# Remodeling a nanobody against a lipoyl-binding domain

The target was a lipoyl-binding domain-containing protein from Betaproteobacteria, and the sequence used may represent just one of its domains.

Target sequence: MAHFVASPAAHAGEEESEGGKLTAAMPGKVNAVLAKAGETVSKDAPLMVMEAMKMKHAINAPGDGTSSEIFYGVGDQVQEGAPLLTFEAAAV

Starting nanobody (VHH): QVQLVESGGGLVQAGGSLRLSCAASGRTSSVNGMGWFRQAQGKEREFVATIFFILGDTYYTNSVKGRFTISRDDATNTVYLQMNSLKPEDTAIYYCAARRKFSYEGYDDEGKYDYWGQGTQVTVSS

Here is the predicted structure of the unmutated complex.
Amino acid sequence: MAHFVASPAAHAGEEESEGGKLTAAMPGKVNAVLAKAGETVSKDAPLMVMEAMKMKHAINAPGDGTSSEIFYGVGDQVQEGAPLLTFEAAAV
Amino acid sequence: QVQLVESGGGLVQAGGSLRLSCAASGRTSSVNGMGWFRQAQGKEREFVATIFFILGDTYYTNSVKGRFTISRDDATNTVYLQMNSLKPEDTAIYYCAARRKFSYEGYDDEGKYDYWGQGTQVTVSS
């Protein structure tokens, strides 16, 4: 799994943003884009698959919400920290 | 809410082949991967193979690589395990398992699988 860098305030095994951008935890290549802009999904819905360090990583929805902007396509190489997509969490 | 039914087990001589089937029913749209585990008498259950549905990626335990092939029929929600060049050491109860969460982590960890079949006996005589 591509690990999103956690801030001190969001420390447990998670994506870096809550309702913002999901970023690449390490350099890698995009193997699949499953997210669709404007589509509402549930927590853990698969959004993207990346290959980094010869291992595949699923990037899943951090909660219920919507992907609003997707910045990369299949085959693209991304750097650590690259914004992969914007995810907006559903209102409670 | 997912039921798994294994079939295809039986008795075969060493060097022979068997094909196991696992038919999934119920809320199968929530399943993102299915695999096979096996348990020999007196031993702990161990991972054999898994297939993830999104990209078709497959993973195998080392002792079966090159001999076993896992595959999926999307139309029927059935996963197969083709077992060739069988050895007495392959004798076990084979369990089908399914997982909801799509993640490559723990592909070989039975704790990551949410639904289990009843198992089918495979016996390989020498």

The site comprised target strand residues Asn31, Ala32, Val49, Lys56, His57, Ala58 and Asn60, with Leu34, Asp44 and Pro46 in loops. The nanobody approached it mainly through CDR2 and CDR3. Both chains are numbered sequentially, without an antibody numbering scheme.

All structures here were modeled, so every effect on binding is a prediction rather than a measurement. Each round made substitutions in the template, the best nanobody so far, and was judged against it.

## Round 1

Phe102Leu + Glu105Asn changed two CDR3 residues. Phe102 lay against target Pro46, Val49 and Ala58, with a backbone hydrogen bond to Asn60, while Glu105 had no steady partner. The pair was predicted to boost binding and became the template.

Leu102 gave up Val49 but kept the other contacts, and Asn105 stayed free. Binder Leu55 traded target Ala32 for Lys56, binder Asn32 reached Pro46, and binder Arg100 hydrogen-bonded to the backbone of target Lys43. A smaller hydrophobic side chain may have let the loops settle better, though neither substitution was tested alone.

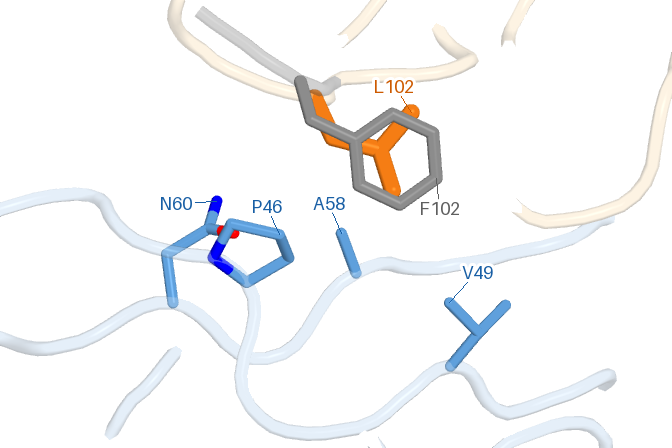
Phe102Leu beside target Pro46, Val49, Ala58 and Asn60, with the old side chain gray, the new one orange and the target's residues blue. Each close-up shows one of several predicted models, with close polar atoms joined by dashes; the text goes by what most predictions agree on, which may be fewer bonds.

## Round 2

Leu55Phe enlarged a CDR2 residue that rested against target Val49 and Lys56. The variant scored far below the template, and its position on the target could not be modeled reliably. A rigid ring probably fitted poorly where a branched aliphatic side chain had sat.

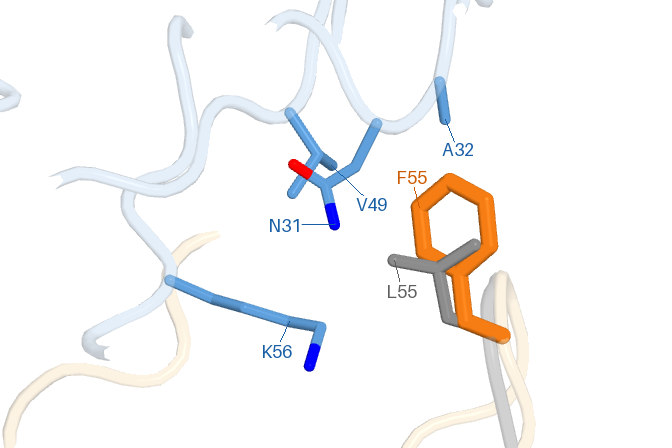
Leu55Phe overlaid on the template's pose, near target Asn31, Ala32, Val49 and Lys56.

## Round 3

Asp57Glu + Leu102Val + Tyr104Pro involved three contact residues. Asp57, in CDR2, formed a salt bridge with target Lys56. In CDR3, Leu102 touched Pro46, Ala58 and Asn60, and Tyr104 covered Val49, Lys56 and His57.

Predicted binding was greatly diminished, with no dependable binding mode. Proline removes the aromatic ring and restricts the backbone, valine shortens the reach, and glutamate shifts the charge outward. Any of these could have mattered.

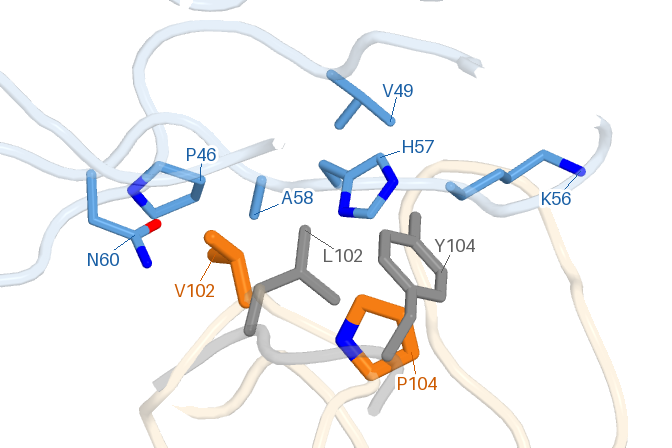
Leu102Val and Tyr104Pro overlaid on the template's pose, near target Pro46, Val49, Lys56, His57, Ala58 and Asn60.

## Round 4

Lys101Tyr replaced the CDR3 lysine that lay along target Asp44 and formed a salt bridge with it. This was a much poorer predicted binder, and its placement was uncertain. Tyrosine can donate a hydrogen bond but has no positive charge, so losing the ion pair was the likely cause.

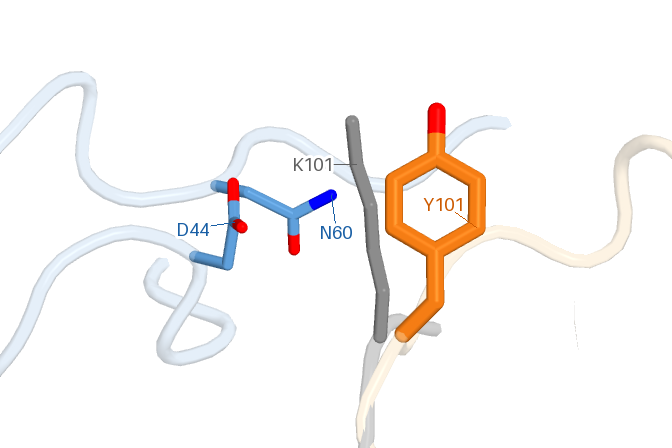
Lys101Tyr overlaid on the template's pose, near target Asp44 and Asn60.

## Round 5

Lys101Tyr + Tyr104Met altered both the partner of target Asp44 and the ring over target Val49, Lys56 and His57. The design was predicted to bind far more weakly and lacked a convincing pose. Tyr101 had already been costly alone, so the round showed only that methionine at 104 did not compensate.

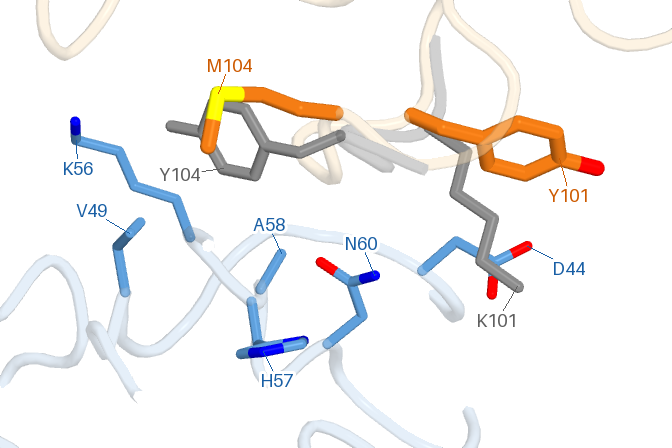
Lys101Tyr and Tyr104Met overlaid on the template's pose, near target Asp44, Val49, Lys56 and His57.

## Round 6

In Asp57Glu + Arg100Trp + Tyr104Gln, the outgoing residues supplied the salt bridge to target Lys56, the hydrogen bond to the Lys43 backbone, and the cover over Val49, Lys56 and His57, respectively. The combination scored far below the template.

No trustworthy complex emerged. Glutamine offers much less nonpolar surface than tyrosine, a plausible handicap over Val49, but the three effects could not be separated.

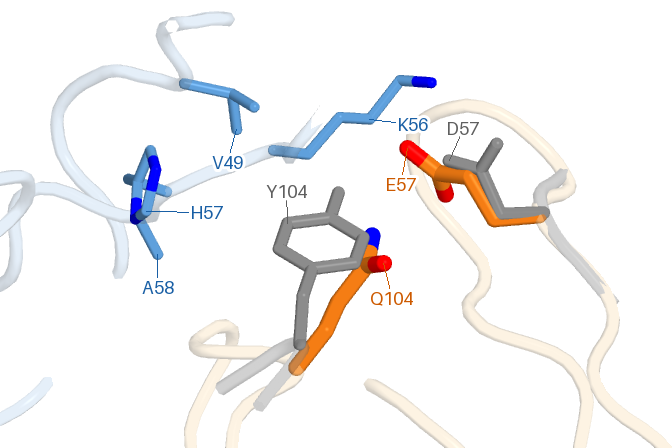
Tyr104Gln and Asp57Glu overlaid on the template's pose, near target Val49, Lys56, His57 and Ala58.

## Round 7

Leu102Phe + Lys112Glu restored the original ring in place of the leucine touching target Pro46, Ala58 and Asn60, and reversed the charge of a CDR3 residue with no lasting target contact. Together they were predicted to diminish binding sharply.

Phe102 kept those contacts and regained Val49, while Glu112 stayed off the target. However, binder Asn32 left Pro46, Arg100 lost its hydrogen bond, and Lys101 no longer lay against Asp44. The ring may have displaced its neighbors, although the charge reversal could also have disturbed the loop.

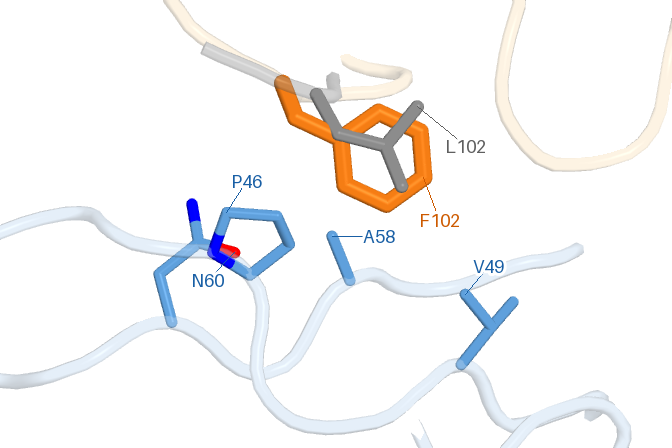
Leu102Phe beside target Pro46, Val49, Ala58 and Asn60.

## Round 8

Asn32Glu + Phe52Leu + Glu105Asn's reversal, Asn105Glu, spanned all three CDRs. Binder Asn32, in CDR1, touched target Pro46, whereas Phe52 in CDR2 and Asn105 in CDR3 had no regular partners. The result was a better predicted binder, and all three substitutions were carried forward.

Glu32 still met Pro46, and Leu52 and Glu105 made no steady contact. Binder Lys101 gained target Asn60, while Arg100 released the Lys43 backbone. These small shifts did not clearly explain the gain, but they suggested that the Arg100 bond was dispensable.

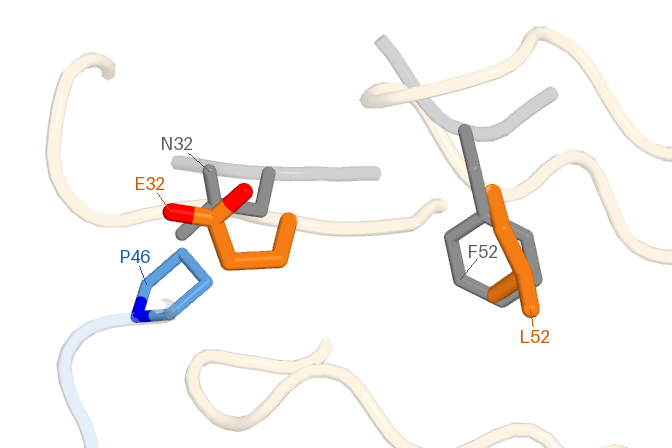
Asn32Glu and Phe52Leu, shown with target Pro46.

## Round 9

Leu55Tyr + Asp57Ile changed the two CDR2 residues meeting target Lys56: the leucine, which also touched Val49, and the salt-bridging aspartate. Predicted binding fell steeply, and the model could not settle on a pose. Isoleucine cannot pair with a lysine's charge, and tyrosine probably shared the difficulty phenylalanine had at 55.

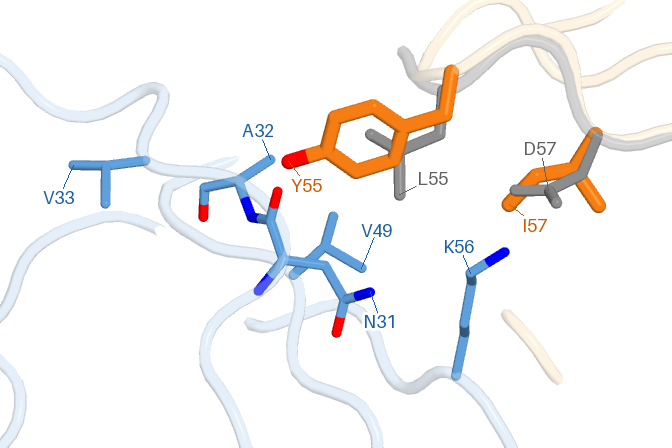
Leu55Tyr and Asp57Ile overlaid on the template's pose, near target Asn31, Ala32, Val49 and Lys56.

## Round 10

Asp57Asn + Tyr104Glu neutralized the partner of target Lys56 and put an acid in place of the ring, which by then spanned target Val49, Lys56, His57 and Ala58. The variant was predicted to bind much more weakly, with no reliable placement.

Moving the negative charge to 104 did not preserve the interface, perhaps because a carboxylate suits the nonpolar Val49 and Ala58 poorly.

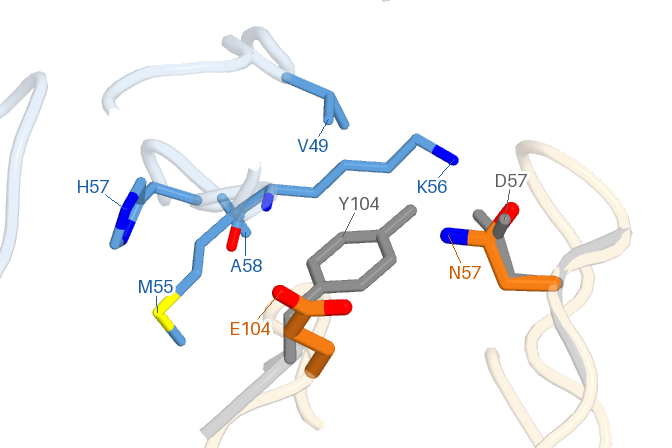
Tyr104Glu and Asp57Asn overlaid on the template's pose, near target Val49, Lys56, His57 and Ala58.

## Round 11

Glu32Asp shortened by one methylene the CDR1 side chain resting on target Pro46. It scored below the template. Asp32 still touched Pro46, so the contacts gave no clear explanation. With charge unchanged, glutamate's extra length may have allowed a more comfortable fit against the proline ring.

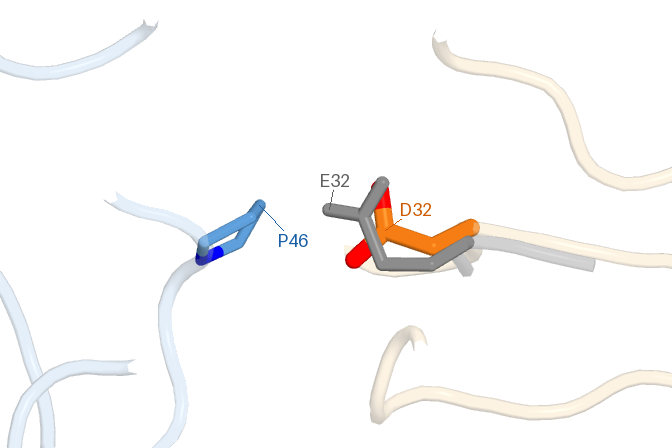
Glu32Asp beside target Pro46.

## Round 12

Gly106Asp added a side chain at a CDR3 position that had no steady contact with the target. The design was predicted to bind more tightly and became the template.

Asp106 itself stayed off the target, but neighboring Glu105 now hydrogen-bonded to target His57, while binder Lys101 lost its contact with Asn60. Replacing a flexible glycine may have favored a loop conformation that turned Glu105 toward the histidine.

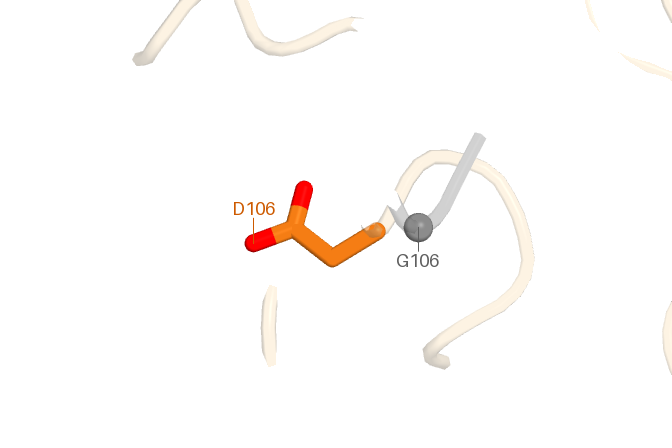
Gly106Asp, with no target residue near enough to be drawn.

## Round 13

Asp57Glu + Leu102Phe lengthened the acid paired with target Lys56 and enlarged the leucine at target Pro46, Ala58 and Asn60. This was a far poorer predicted binder, with no well-defined pose.

Phe102 had been compatible with a defined complex before, which cast suspicion on Glu57. A salt bridge depends on reach as well as charge, although this substitution was never tested alone.

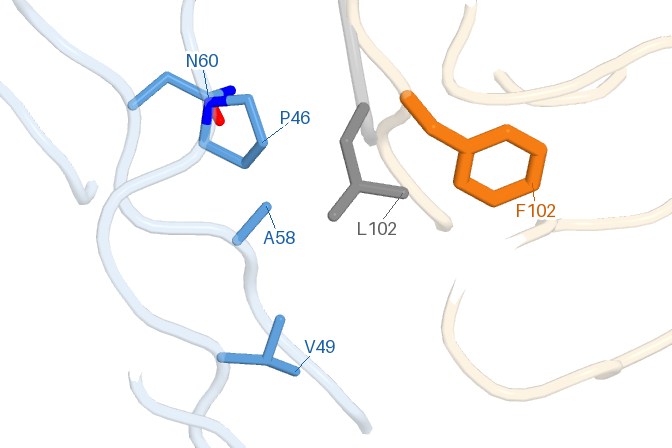
Leu102Phe overlaid on the template's pose, near target Pro46, Val49, Ala58 and Asn60.

## Round 14

Tyr104Trp enlarged the ring covering target Val49, Lys56, His57 and Ala58. It was predicted to diminish binding greatly.

Trp104 reached the same four residues, but the surrounding interface loosened. Binder Leu55 lost Val49, Asp57 no longer lay closely against Lys56, and the salt bridge from Lys101 to target Asp44 broke. The bulkier indole probably held its place at its neighbors' expense.

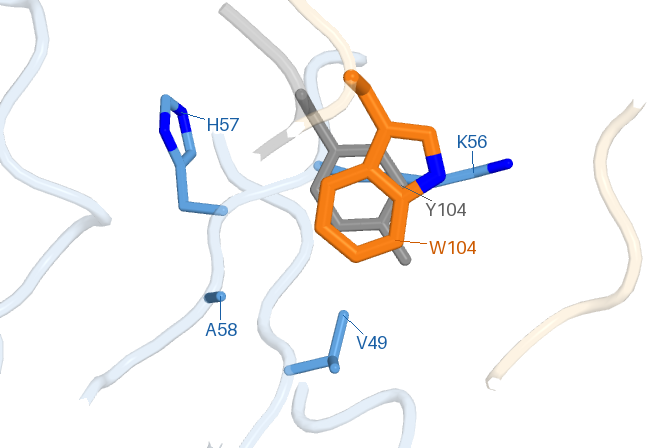
Tyr104Trp beside target Val49, Lys56, His57 and Ala58.

## Round 15

Lys101His put an imidazole in place of the amine paired with target Asp44. The variant scored far below the template.

His101 still touched Asp44 and hydrogen-bonded to it, but the salt bridge was gone. Histidine is shorter and mostly neutral at physiological pH. Together with the tyrosine result, this suggested that the position needed a positive charge.

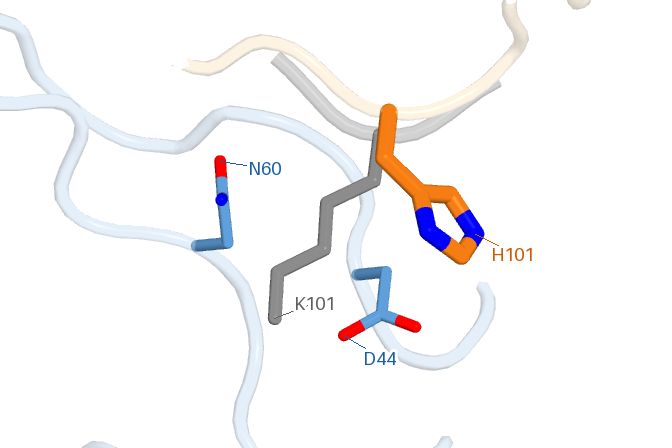
Lys101His beside target Asp44 and Asn60.

## Round 16

Lys101Gly + Leu102Phe + Glu105Asp changed the CDR3 residues that bridged to target Asp44, touched Pro46, Ala58 and Asn60, and hydrogen-bonded to His57, respectively. The trio was predicted to bind far more weakly.

Neither Gly101 nor Asp105 held a steady contact. Phe102 matched the leucine's contacts, and binder Ile54 picked up target Pro46. The loss of two polar links probably outweighed that addition.

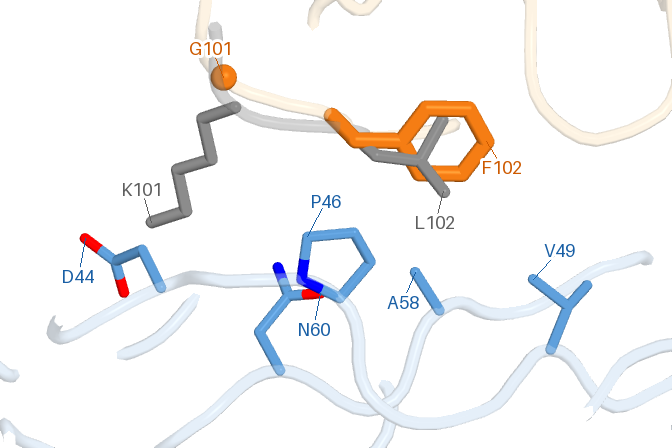
Leu102Phe and Lys101Gly beside target Asp44, Pro46, Val49, Ala58 and Asn60.

## Round 17

Leu55Phe + Tyr104Trp enlarged two residues that shared target Val49 and Lys56, with the tyrosine also covering His57 and Ala58. Predicted binding was greatly diminished.

Trp104 kept all four contacts, but Phe55 touched only Lys56. Binder Arg100 regained the target's Lys43 backbone and Lys101 reached Asn60, yet the Asp44 salt bridge, Leu102's backbone bond to Asn60 and Asp57's close fit against Lys56 all disappeared. As in round 14, extra bulk seemed to unseat the polar contacts.

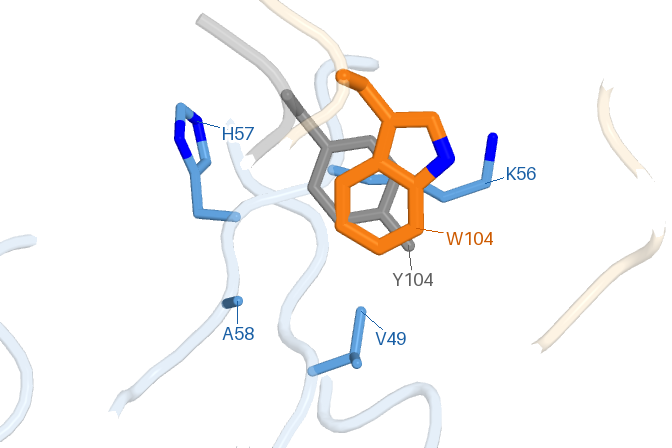
Tyr104Trp beside target Val49, Lys56, His57 and Ala58.

## Round 18

Arg100Glu + Lys101His + Leu102Trp rewrote three consecutive CDR3 positions. Arg100 no longer had a steady partner, Lys101 paired with target Asp44, and Leu102 met Pro46, Ala58 and Asn60. The design scored far below the template and could not be placed with confidence.

His101 had been costly alone, and an acid near target Asp44 or an indole at 102 may have added to the penalty.

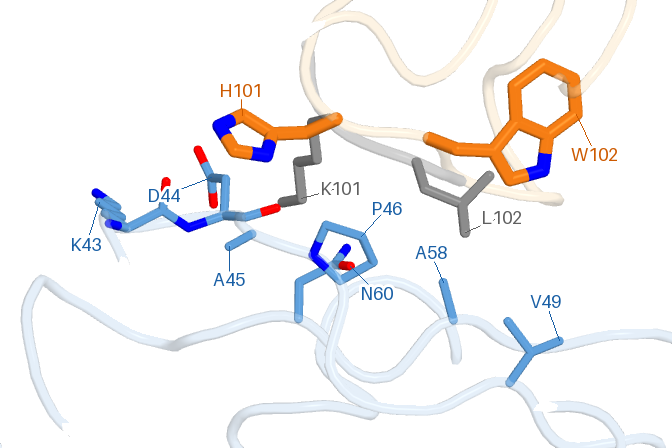
Leu102Trp and Lys101His overlaid on the template's pose, near target Asp44, Pro46, Val49, Ala58 and Asn60.

## Round 19

Ile54Leu + Leu55Arg changed the CDR2 residues touching target Leu34 and target Val49 and Lys56, respectively. The variant was a much poorer predicted binder, with an unresolved binding mode. Arginine would put a positive charge beside Lys56 and a polar group by Val49, making it the likelier culprit, although Leu54 was not tested separately.

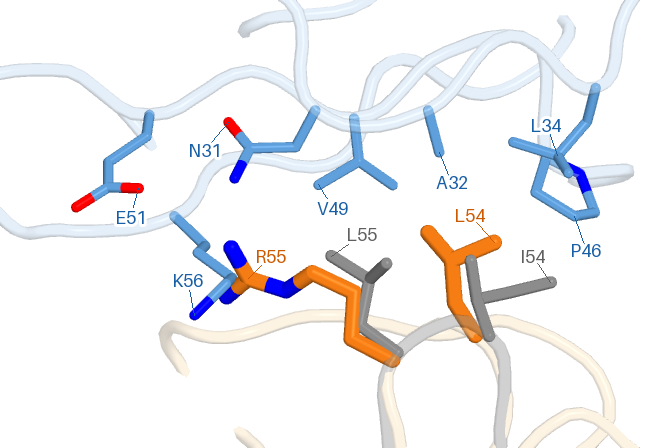
Leu55Arg and Ile54Leu overlaid on the template's pose, near target Leu34, Val49, Glu51 and Lys56.

## The final design and what the target wants

The best design came from round 12 and carried Asn32Glu + Phe52Leu + Phe102Leu + Gly106Asp, with position 105 back at its original glutamate. It scored far above the starting nanobody, and its interface was modeled with confidence.

Final sequence: QVQLVESGGGLVQAGGSLRLSCAASGRTSSVEGMGWFRQAQGKEREFVATILFILGDTYYTNSVKGRFTISRDDATNTVYLQMNSLKPEDTAIYYCAARRKLSYEDYDDEGKYDYWGQGTQVTVSS

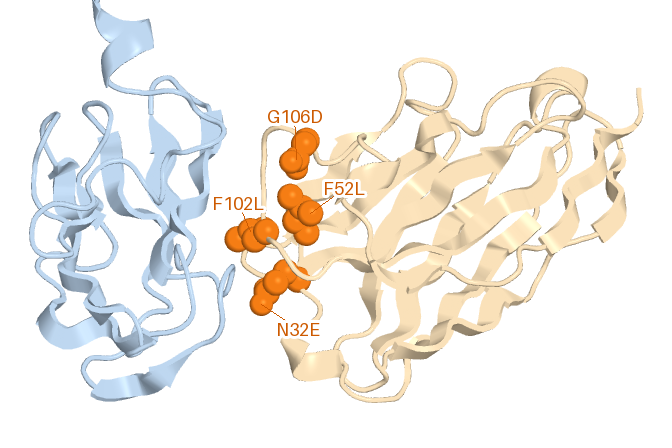
The final complex, with the target pale blue, the nanobody pale orange and the side chains that differ from the start as orange spheres.

The predictions favored a closely fitted hydrophobic center flanked by two salt bridges. On the binder, that meant Leu55 against target Val49 and Lys56, Tyr104 across Val49, Lys56, His57 and Ala58, and Leu102 against Pro46 and Ala58, with its backbone bonded to Asn60. Binder Ile54 added an aliphatic contact with target Leu34.

Of the salt bridges, binder Lys101 to target Asp44 had the more direct support, since both single replacements greatly reduced predicted binding. Every variant lacking binder Asp57, the partner of target Lys56, also scored far lower, though always with other substitutions present. At the edges, the models preferred glutamate to aspartate at binder position 32, beside target Pro46, and aspartate to glycine at 106, apparently helping Glu105 reach target His57.

The predictions argued against larger aromatics at binder positions 55 and 104, against removing the charge at 101 and, less directly, against altering Asp57 or putting a ring at 102. Even substitutions that kept their own contacts scored poorly when those of their neighbors were lost.